Student: A serine sits between two leucines on one helix of this site, a small polar residue in greasy surroundings. It belongs to our target, a DUF2795 domain-containing protein from Actinomycetospora, and the binder is a nanobody.

Target sequence: MEDVKASAFADLLQDVAFPVRRPQIAAAVEGRGVDPLVRRKIEQIPDREYTDVFDIVVALSLTPAHLKGRRPL

Starting nanobody: QVQLQESGGGLVQPGGSLRLSCAASGDVKDITNAGWYRQAPGHQRELVAVKGLFGLTLYTESVKGRFTISRDNARKMVYLQMNSLKPEDTAVYYCNAHVLLPDDDDLPEYEYWGQGTQVTVSS

The predicted pose of the binder on its target:
């Protein structure tokens, strides 16, 4: 089970009909009090079909919130 | 300036245990996501375990119940406790982290990888 923050995020998507793609996820959270880091990750996750909230959370966790990766020296 | 350094790999018999450690050095504000990946000979790198957003803890199916990922945020450490090791677990294990740096205004995350530590499980 996800923690309390995951439950709050799932509530934002409770009226969304799955599967969804990135634009629908972005629309569902628009104007809500979503953490700026999470909002930026939503803009950068792969634009593919997502089957449920868990699928979205995994993609958000694996996608850094920036345009370019950084290599160690 | 951030570097990830793995340690704790080695040679172990089937059924044995190892604990991998990953130390993040440099000026790190926060580690937002952390994970372990592995690459066996002839295979692509695969996810083993991730500590992600909203308290997510994710394991690949073959390690569930045997491996445990944990973090020490104060020390900027990530760990992988590996119990009941099998020959199929033989691989190079890589630490992965997404970090926030102190001076960024827009909270971008930067992705870093360690250089890997070898785990060999053989009779």
């Amino acid at each position: 089970m996800e923690d309390v923050k995951a439950s709050a995020f799932a509530d934002l998507l409770q009226d969304v009909a799955f599967p969804v793609r990135r634009p629908q996820i972005a629309a569902a959270v628009e104007g809500r009090g979503v953490d700026p880091l999470v909002r930026r990750k939503i803009e950068q996750i792969p634009d593919r079909e997502y089957t449920d909230v868990f699928d979205i959370v995994v993609a958000l966790s694996l996608t850094p919130a920036h345009l370019k990766g950084r290599r160690p020296l | 300036q951030v570097q990830l350094q793995e340690s704790g790999g080695g040679l172990v018999q089937p059924g044995g245990s190892l604990r991998l450690s990953c130390a993040a050095s440099g000026d790190v504000k926060d580690i937002t996501n952390a994970g372990w990946y592995r690459q066996a000979p002839g295979h692509q790198r695969e996810l083993v375990a991730v500590k992600g957003l909203f308290g997510l803890t994710l394991y690949t199916e073959s390690v569930k119940g045997r491996f445990t990922i944990s973090r020490d945020n104060a020390r900027k450490m990530v760990y992988l406790q590996m119990n009941s090791l099998k020959p199929e677990d033989t691989a190079v294990y890589y630490c992965n982290a997404h970090v926030l740096l102190p001076d960024d205004d827009d909270l971008p995350e930067y992705e870093y990888w360690g250089q890997g530590t070898q785990v060999t499980v053989s009779s």

How does the design begin?

Tutor: That serine is the target's S61, numbering each chain sequentially rather than by an antibody scheme. The binder's CDR2 loop lies against the helices around it, while CDR3 reaches toward target L37, R40, K41 and the loop from P64 onward. Both chains have an F54, so I will say which is meant. All the structures and binding outcomes here are computed, and none is measured.

Student: What happens with L56F? The binder's L56, in CDR2, rests against target F54, V57 and V58.

Tutor: This variant is predicted to bind more weakly than the start. The phenylalanine keeps target F54 and V57 but loses V58, and binder Y112 leaves target R70. A flat, rigid ring probably fits this surface less well than a branched leucine.

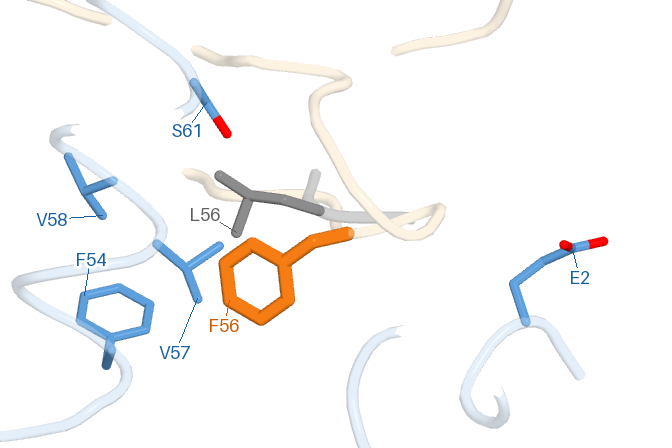
L56F beside target F54, V57 and V58, with the old side chain gray, the new one orange and the target's residues blue. Only one of the repeated predictions is pictured each time, with dashes for its possible hydrogen bonds; a bond that most other predictions lack is treated as absent in the text.

Student: And F54K? The binder's F54, also in CDR2, sits among target K5, A6, F9, V38 and V57.

Tutor: Predicted binding is far weaker. The calculation finds no reliable placement for the variant, so there are no new contacts to describe. The ring occupies a largely hydrophobic pocket, and lysine would presumably bring a charge into it while filling it poorly.

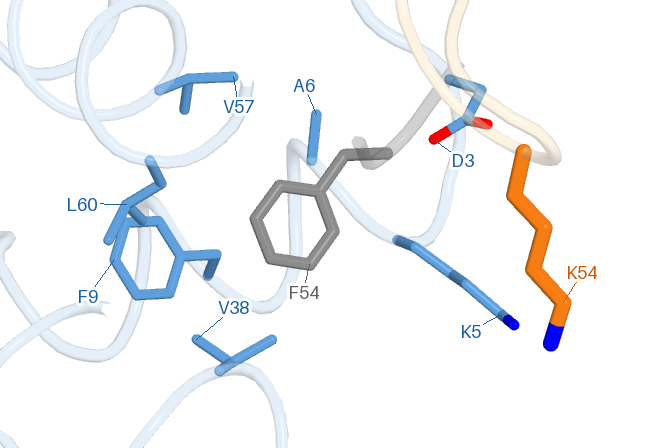
F54K laid onto the earlier design's pose, near target K5, A6, F9, V38 and V57.

Student: Binder G52 in CDR2 only grazes target S61. What does G52K do?

Tutor: It is disfavored by the calculation. The lysine lies against S61, but the pose shifts and binder L56 loses target F54, V57 and V58. A long, charged side chain beside that nonpolar patch may push the loop out of position.

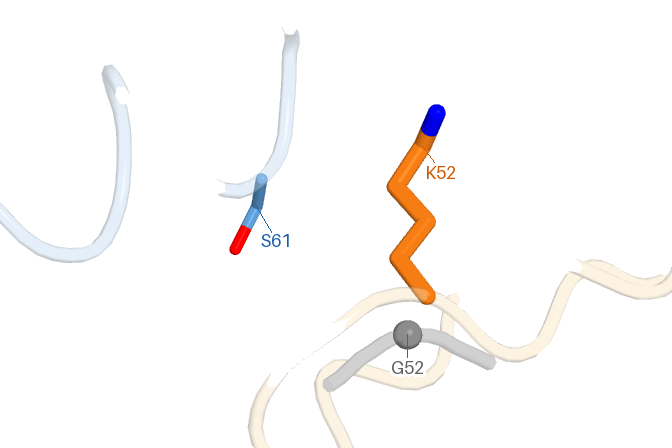
G52K next to target S61.

Student: What about P108S in CDR3, where the proline brushes target R40 and H66?

Tutor: Predicted binding is about the same. The serine forms a hydrogen bond to the backbone of target L67, while the pose shifts, binder E111 leaves target P64 and binder Y112 leaves target R70. The gain and losses may offset each other, and we stay with the starting design.

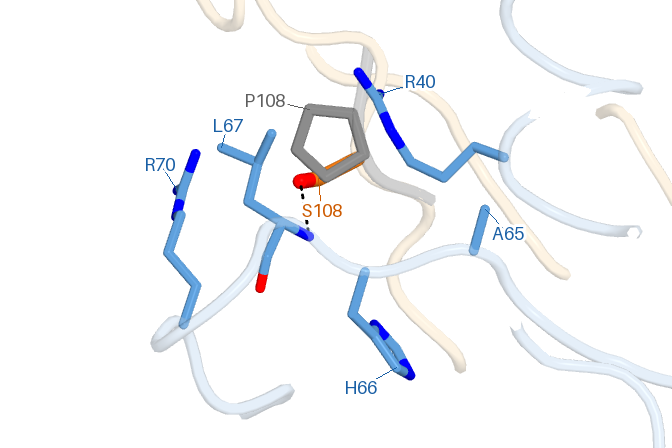
P108S among target R40, A65, H66, L67 and R70.

Student: Binder D30 in CDR1 has no lasting contact with the target. How does D30E fare?

Tutor: It is predicted to bind more tightly, and becomes the best design so far. The glutamate keeps the negative charge and reaches slightly farther, yet it makes no lasting contact either. The contacts do not explain this gain.

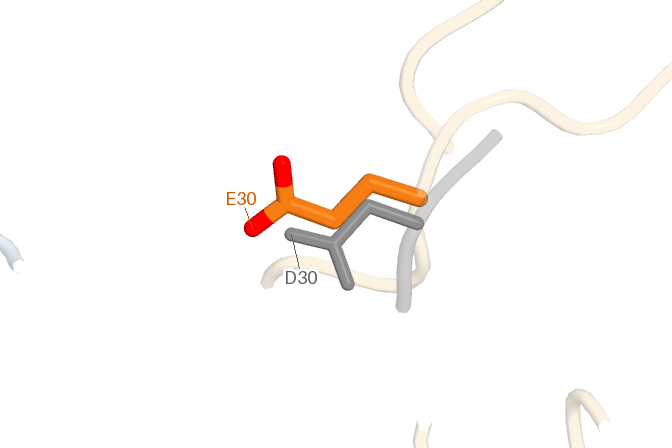
D30E, with no target residue close enough to be drawn.

Student: With E30 carried forward, what does L56F do? The binder's leucine still touches target F54, V57 and V58.

Tutor: Here predicted binding is far weaker than for the best design so far. Of those partners the ring keeps only V57. Binder D104 and D106 gain salt bridges to target R70, while binder L107 loses target L37. In both backgrounds the ring covers less of the patch than leucine, which suggests that shape matters as well as hydrophobicity.

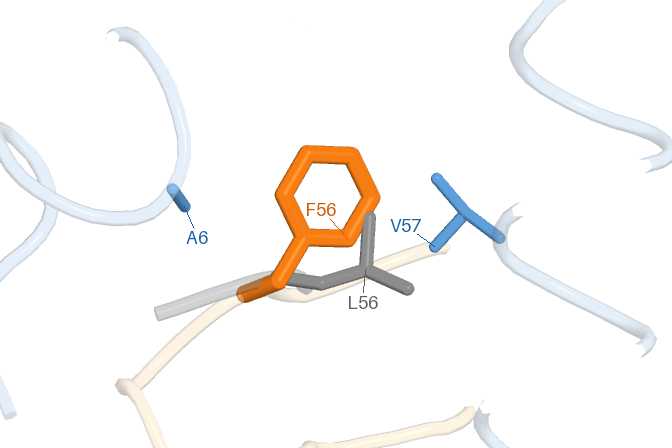
L56F near target A6 and V57, with the old binder laid onto the new pose.

Student: How about H98Q? In the best design so far, this CDR3 histidine hydrogen-bonds to target K41 and lies against L62, T63 and P64.

Tutor: The calculation shows no clear preference, so histidine stays. Glutamine keeps the K41 bond and the P64 contact, adds a hydrogen bond to the backbone of target S61, and gives up L62 and T63. It seems to trade some packing for a polar interaction of similar worth.

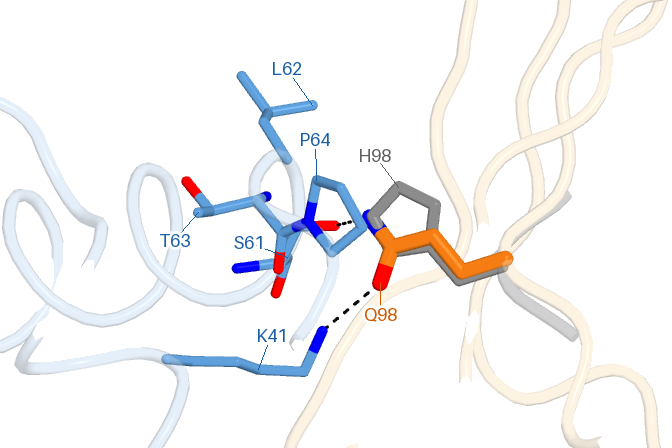
H98Q with target K41, S61, L62, T63 and P64.

Student: Binder L101, in CDR3, does not consistently touch the target. What comes of L101K?

Tutor: The variant is predicted to bind more weakly. The lysine finds no steady partner, and binder L107 loses its packing with target P36 and L37, though it gains a backbone hydrogen bond to R40. The effect may be indirect, through the shape of CDR3. A positive charge could also be unwelcome near the target's arginines.

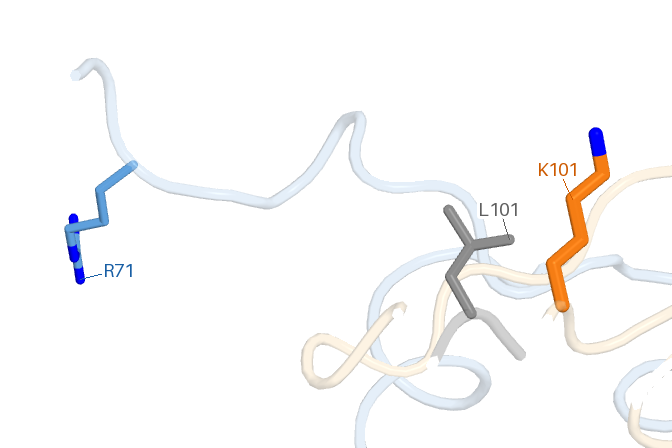
L101K near target R71.

Student: What if the binder's F54, lying among target K5, A6, F9, V38 and V57, undergoes the substitution F54N?

Tutor: That is strongly disfavored by the calculation, and again no dependable pose emerges. Asparagine is neutral, so charge alone cannot account for both results at this position. The likelier common cause is the loss of a large hydrophobic ring from the pocket.

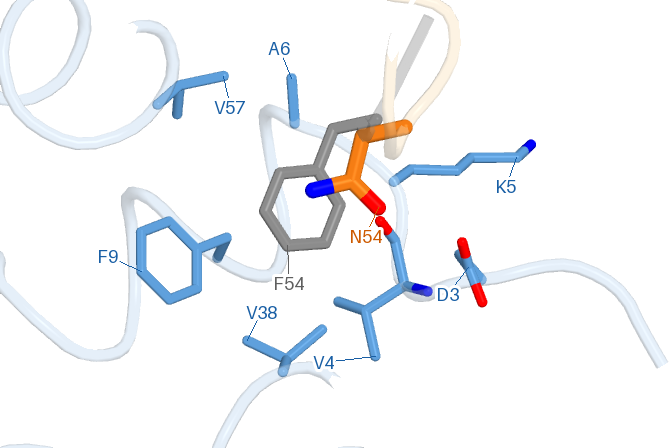
F54N laid onto the earlier design's pose, near target K5, A6, F9, V38 and V57.

Student: And L58V? This CDR2 leucine leans on target V58.

Tutor: Predicted binding is weaker. The valine touches target F54 instead of V58, and binder L107 comes away from target P36 and L37. Valine is just as nonpolar in character but shorter, so the leucine's reach probably matters.

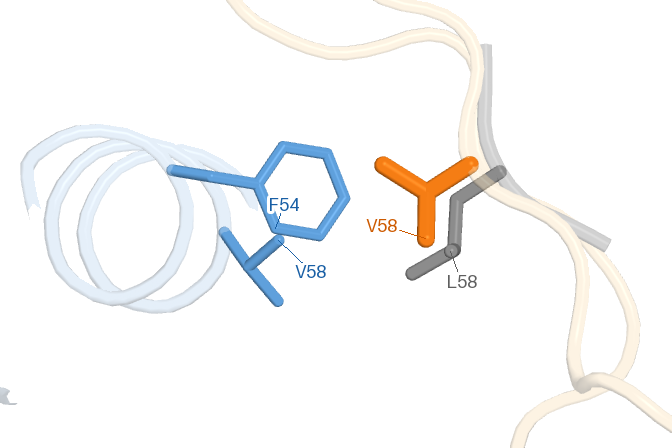
L58V beside target F54 and V58.

Student: Binder P108 now makes only glancing contact with target H66. What does P108G give?

Tutor: Predicted binding hardly moves, and the substitution is not kept. Glycine skims H66 in the same way, while binder L107 loses target L37. With serine and glycine both tolerated, the proline's rigidity appears to contribute little.

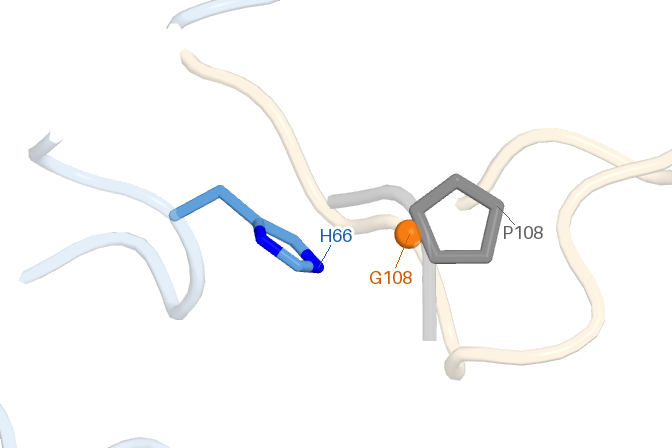
P108G near target H66.

Student: What about G52L, replacing the binder glycine that just reaches target S61?

Tutor: This variant is favored by the calculation and becomes the best design so far. The leucine nestles against target F54, V58 and S61, and binder N33 gains a hydrogen bond to the S61 backbone. Binder L56 trades target V57 and V58 for A6, and binder L107 loses target P36. Leucine likely fills space that glycine leaves empty, with a nonpolar side chain that suits the patch better than lysine does.

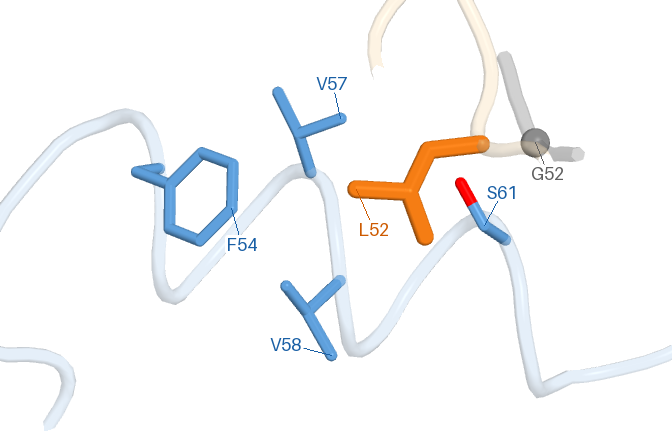
G52L against target F54, V57, V58 and S61.

Student: So we carry D30E/G52L. Binder N33, in CDR1, has that hydrogen bond to the backbone of target S61. What does N33T do?

Tutor: Predicted binding is stronger, making this the best design so far. Threonine keeps the hydrogen bond and also sits snugly against S61. Binder H98 gains its own bond to the S61 backbone, and binder L56 and L107 regain target V57 and P36 respectively, though binder P108 loses target L67. A compact side chain offering both a hydroxyl and a methyl group plausibly lets the neighboring loops settle closer.

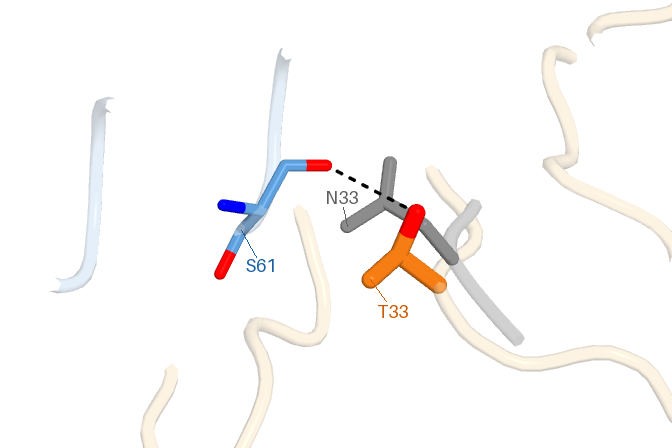
N33T beside target S61.

Student: With T33 in place, how does D106P fare? That CDR3 aspartate is only in faint contact with target H66.

Tutor: It is predicted to bind about as tightly, so aspartate stays. The proline's backbone forms a hydrogen bond with H66, without a clear benefit. The negative charge at this position seems dispensable.

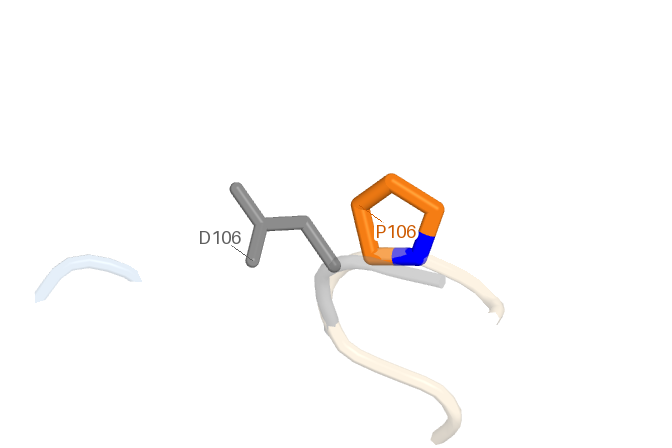
D106P, with no target residue close enough to be drawn.

Student: And Y112W? The binder's tyrosine, at the end of CDR3, now skims target R71 and P72.

Tutor: The calculation neither favors nor disfavors it, and it is not carried forward. Tryptophan only brushes R71, while binder D106 gains a salt bridge to target R40 and a backbone hydrogen bond to H66. A larger ring probably adds little at an edge where it has so little to lie against.

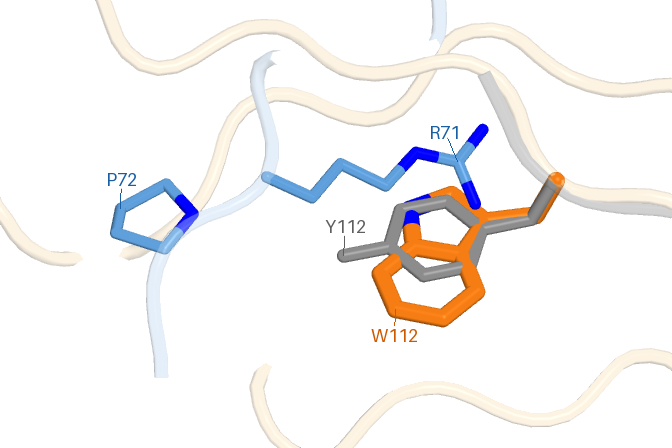
Y112W near target R71 and P72.

Student: Binder G55 in CDR2 lightly touches target E2. What happens with G55L?

Tutor: The variant is predicted to bind far more weakly. The pose shifts and the leucine lands on target D35. Binder T33 loses its hold on target S61, and binder L52 leaves target F54. Framework residues make contacts instead, Y37 with target L62 and L47 with target F54 and V58. Glycine may allow a turn or a close approach that leucine cannot, right beside the binder's F54.

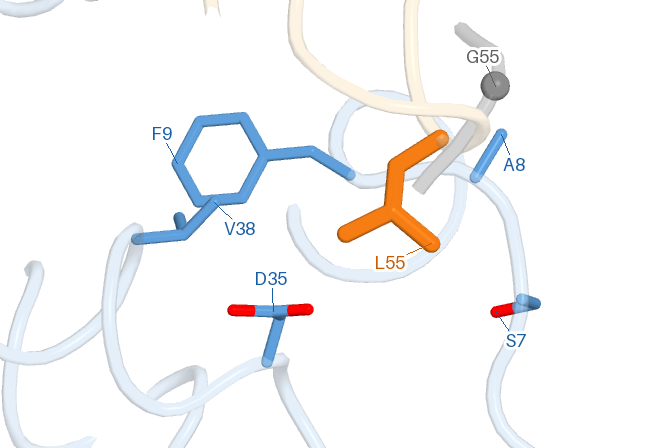
G55L near target A8, F9, D35 and V38, with the old binder laid onto the new pose.

Student: What about D105Y, at a CDR3 aspartate with no regular partner on the target?

Tutor: Predicted binding is essentially unchanged, so it is not kept. The tyrosine finds no regular partner either, although binder P108 picks up target L67. This side chain likely faces mostly solvent.

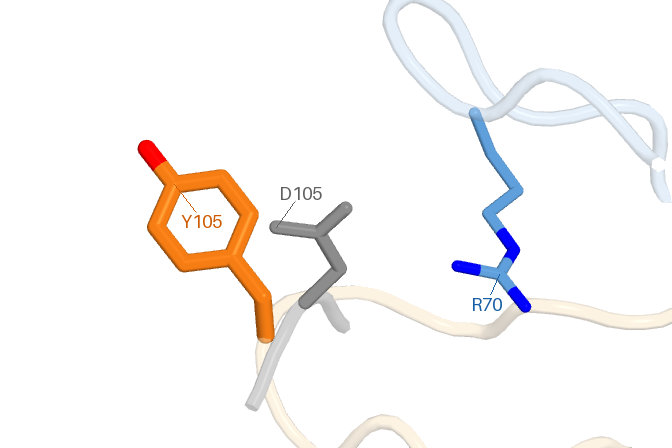
D105Y near target R70.

Student: Which design comes out best overall?

Tutor: D30E/N33T/G52L. It is predicted to bind far more tightly than the start, and its interface is modelled with confidence.

Final nanobody: QVQLQESGGGLVQPGGSLRLSCAASGDVKEITTAGWYRQAPGHQRELVAVKLLFGLTLYTESVKGRFTISRDNARKMVYLQMNSLKPEDTAVYYCNAHVLLPDDDDLPEYEYWGQGTQVTVSS

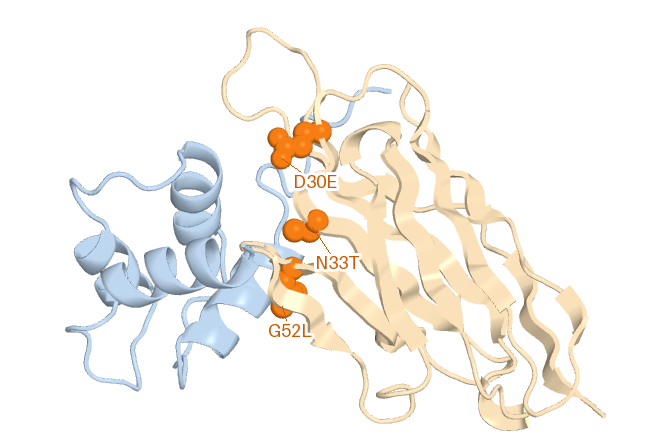
The whole final complex, with the target pale blue, the binder pale orange and the side chains changed by D30E/N33T/G52L as orange spheres.

Student: What does this target want from a binder?

Tutor: The predictions favor a well-fitted hydrophobic CDR2. The binder's F54 belongs in the pocket formed by target K5, A6, F9, V38 and V57. Leucines at binder positions 52, 56 and 58 together cover target F54, V57 and V58, with glycine kept at binder position 55.

Around target S61 they favor compact hydrogen-bonding groups: threonine at binder position 33, and histidine or glutamine at 98. They also prefer glutamate at binder position 30, for no visible reason.

In the final model, binder L53 lies against target K41, L60 and S61, binder L107 covers target P36, L37 and R40, binder E109 forms a salt bridge with target K41, and binder Y110 lies along target H66 and R70 to P72. No substitution tests these four positions. Binder positions 105, 106, 108 and 112 tolerate the changes tried, and extra contacts there bring no clear predicted gain.

The predictions argue against a polar or charged replacement for the binder's F54, lysine at 52 or 101, a bulky residue at 55, a phenylalanine ring at 56 and a shorter side chain at 58.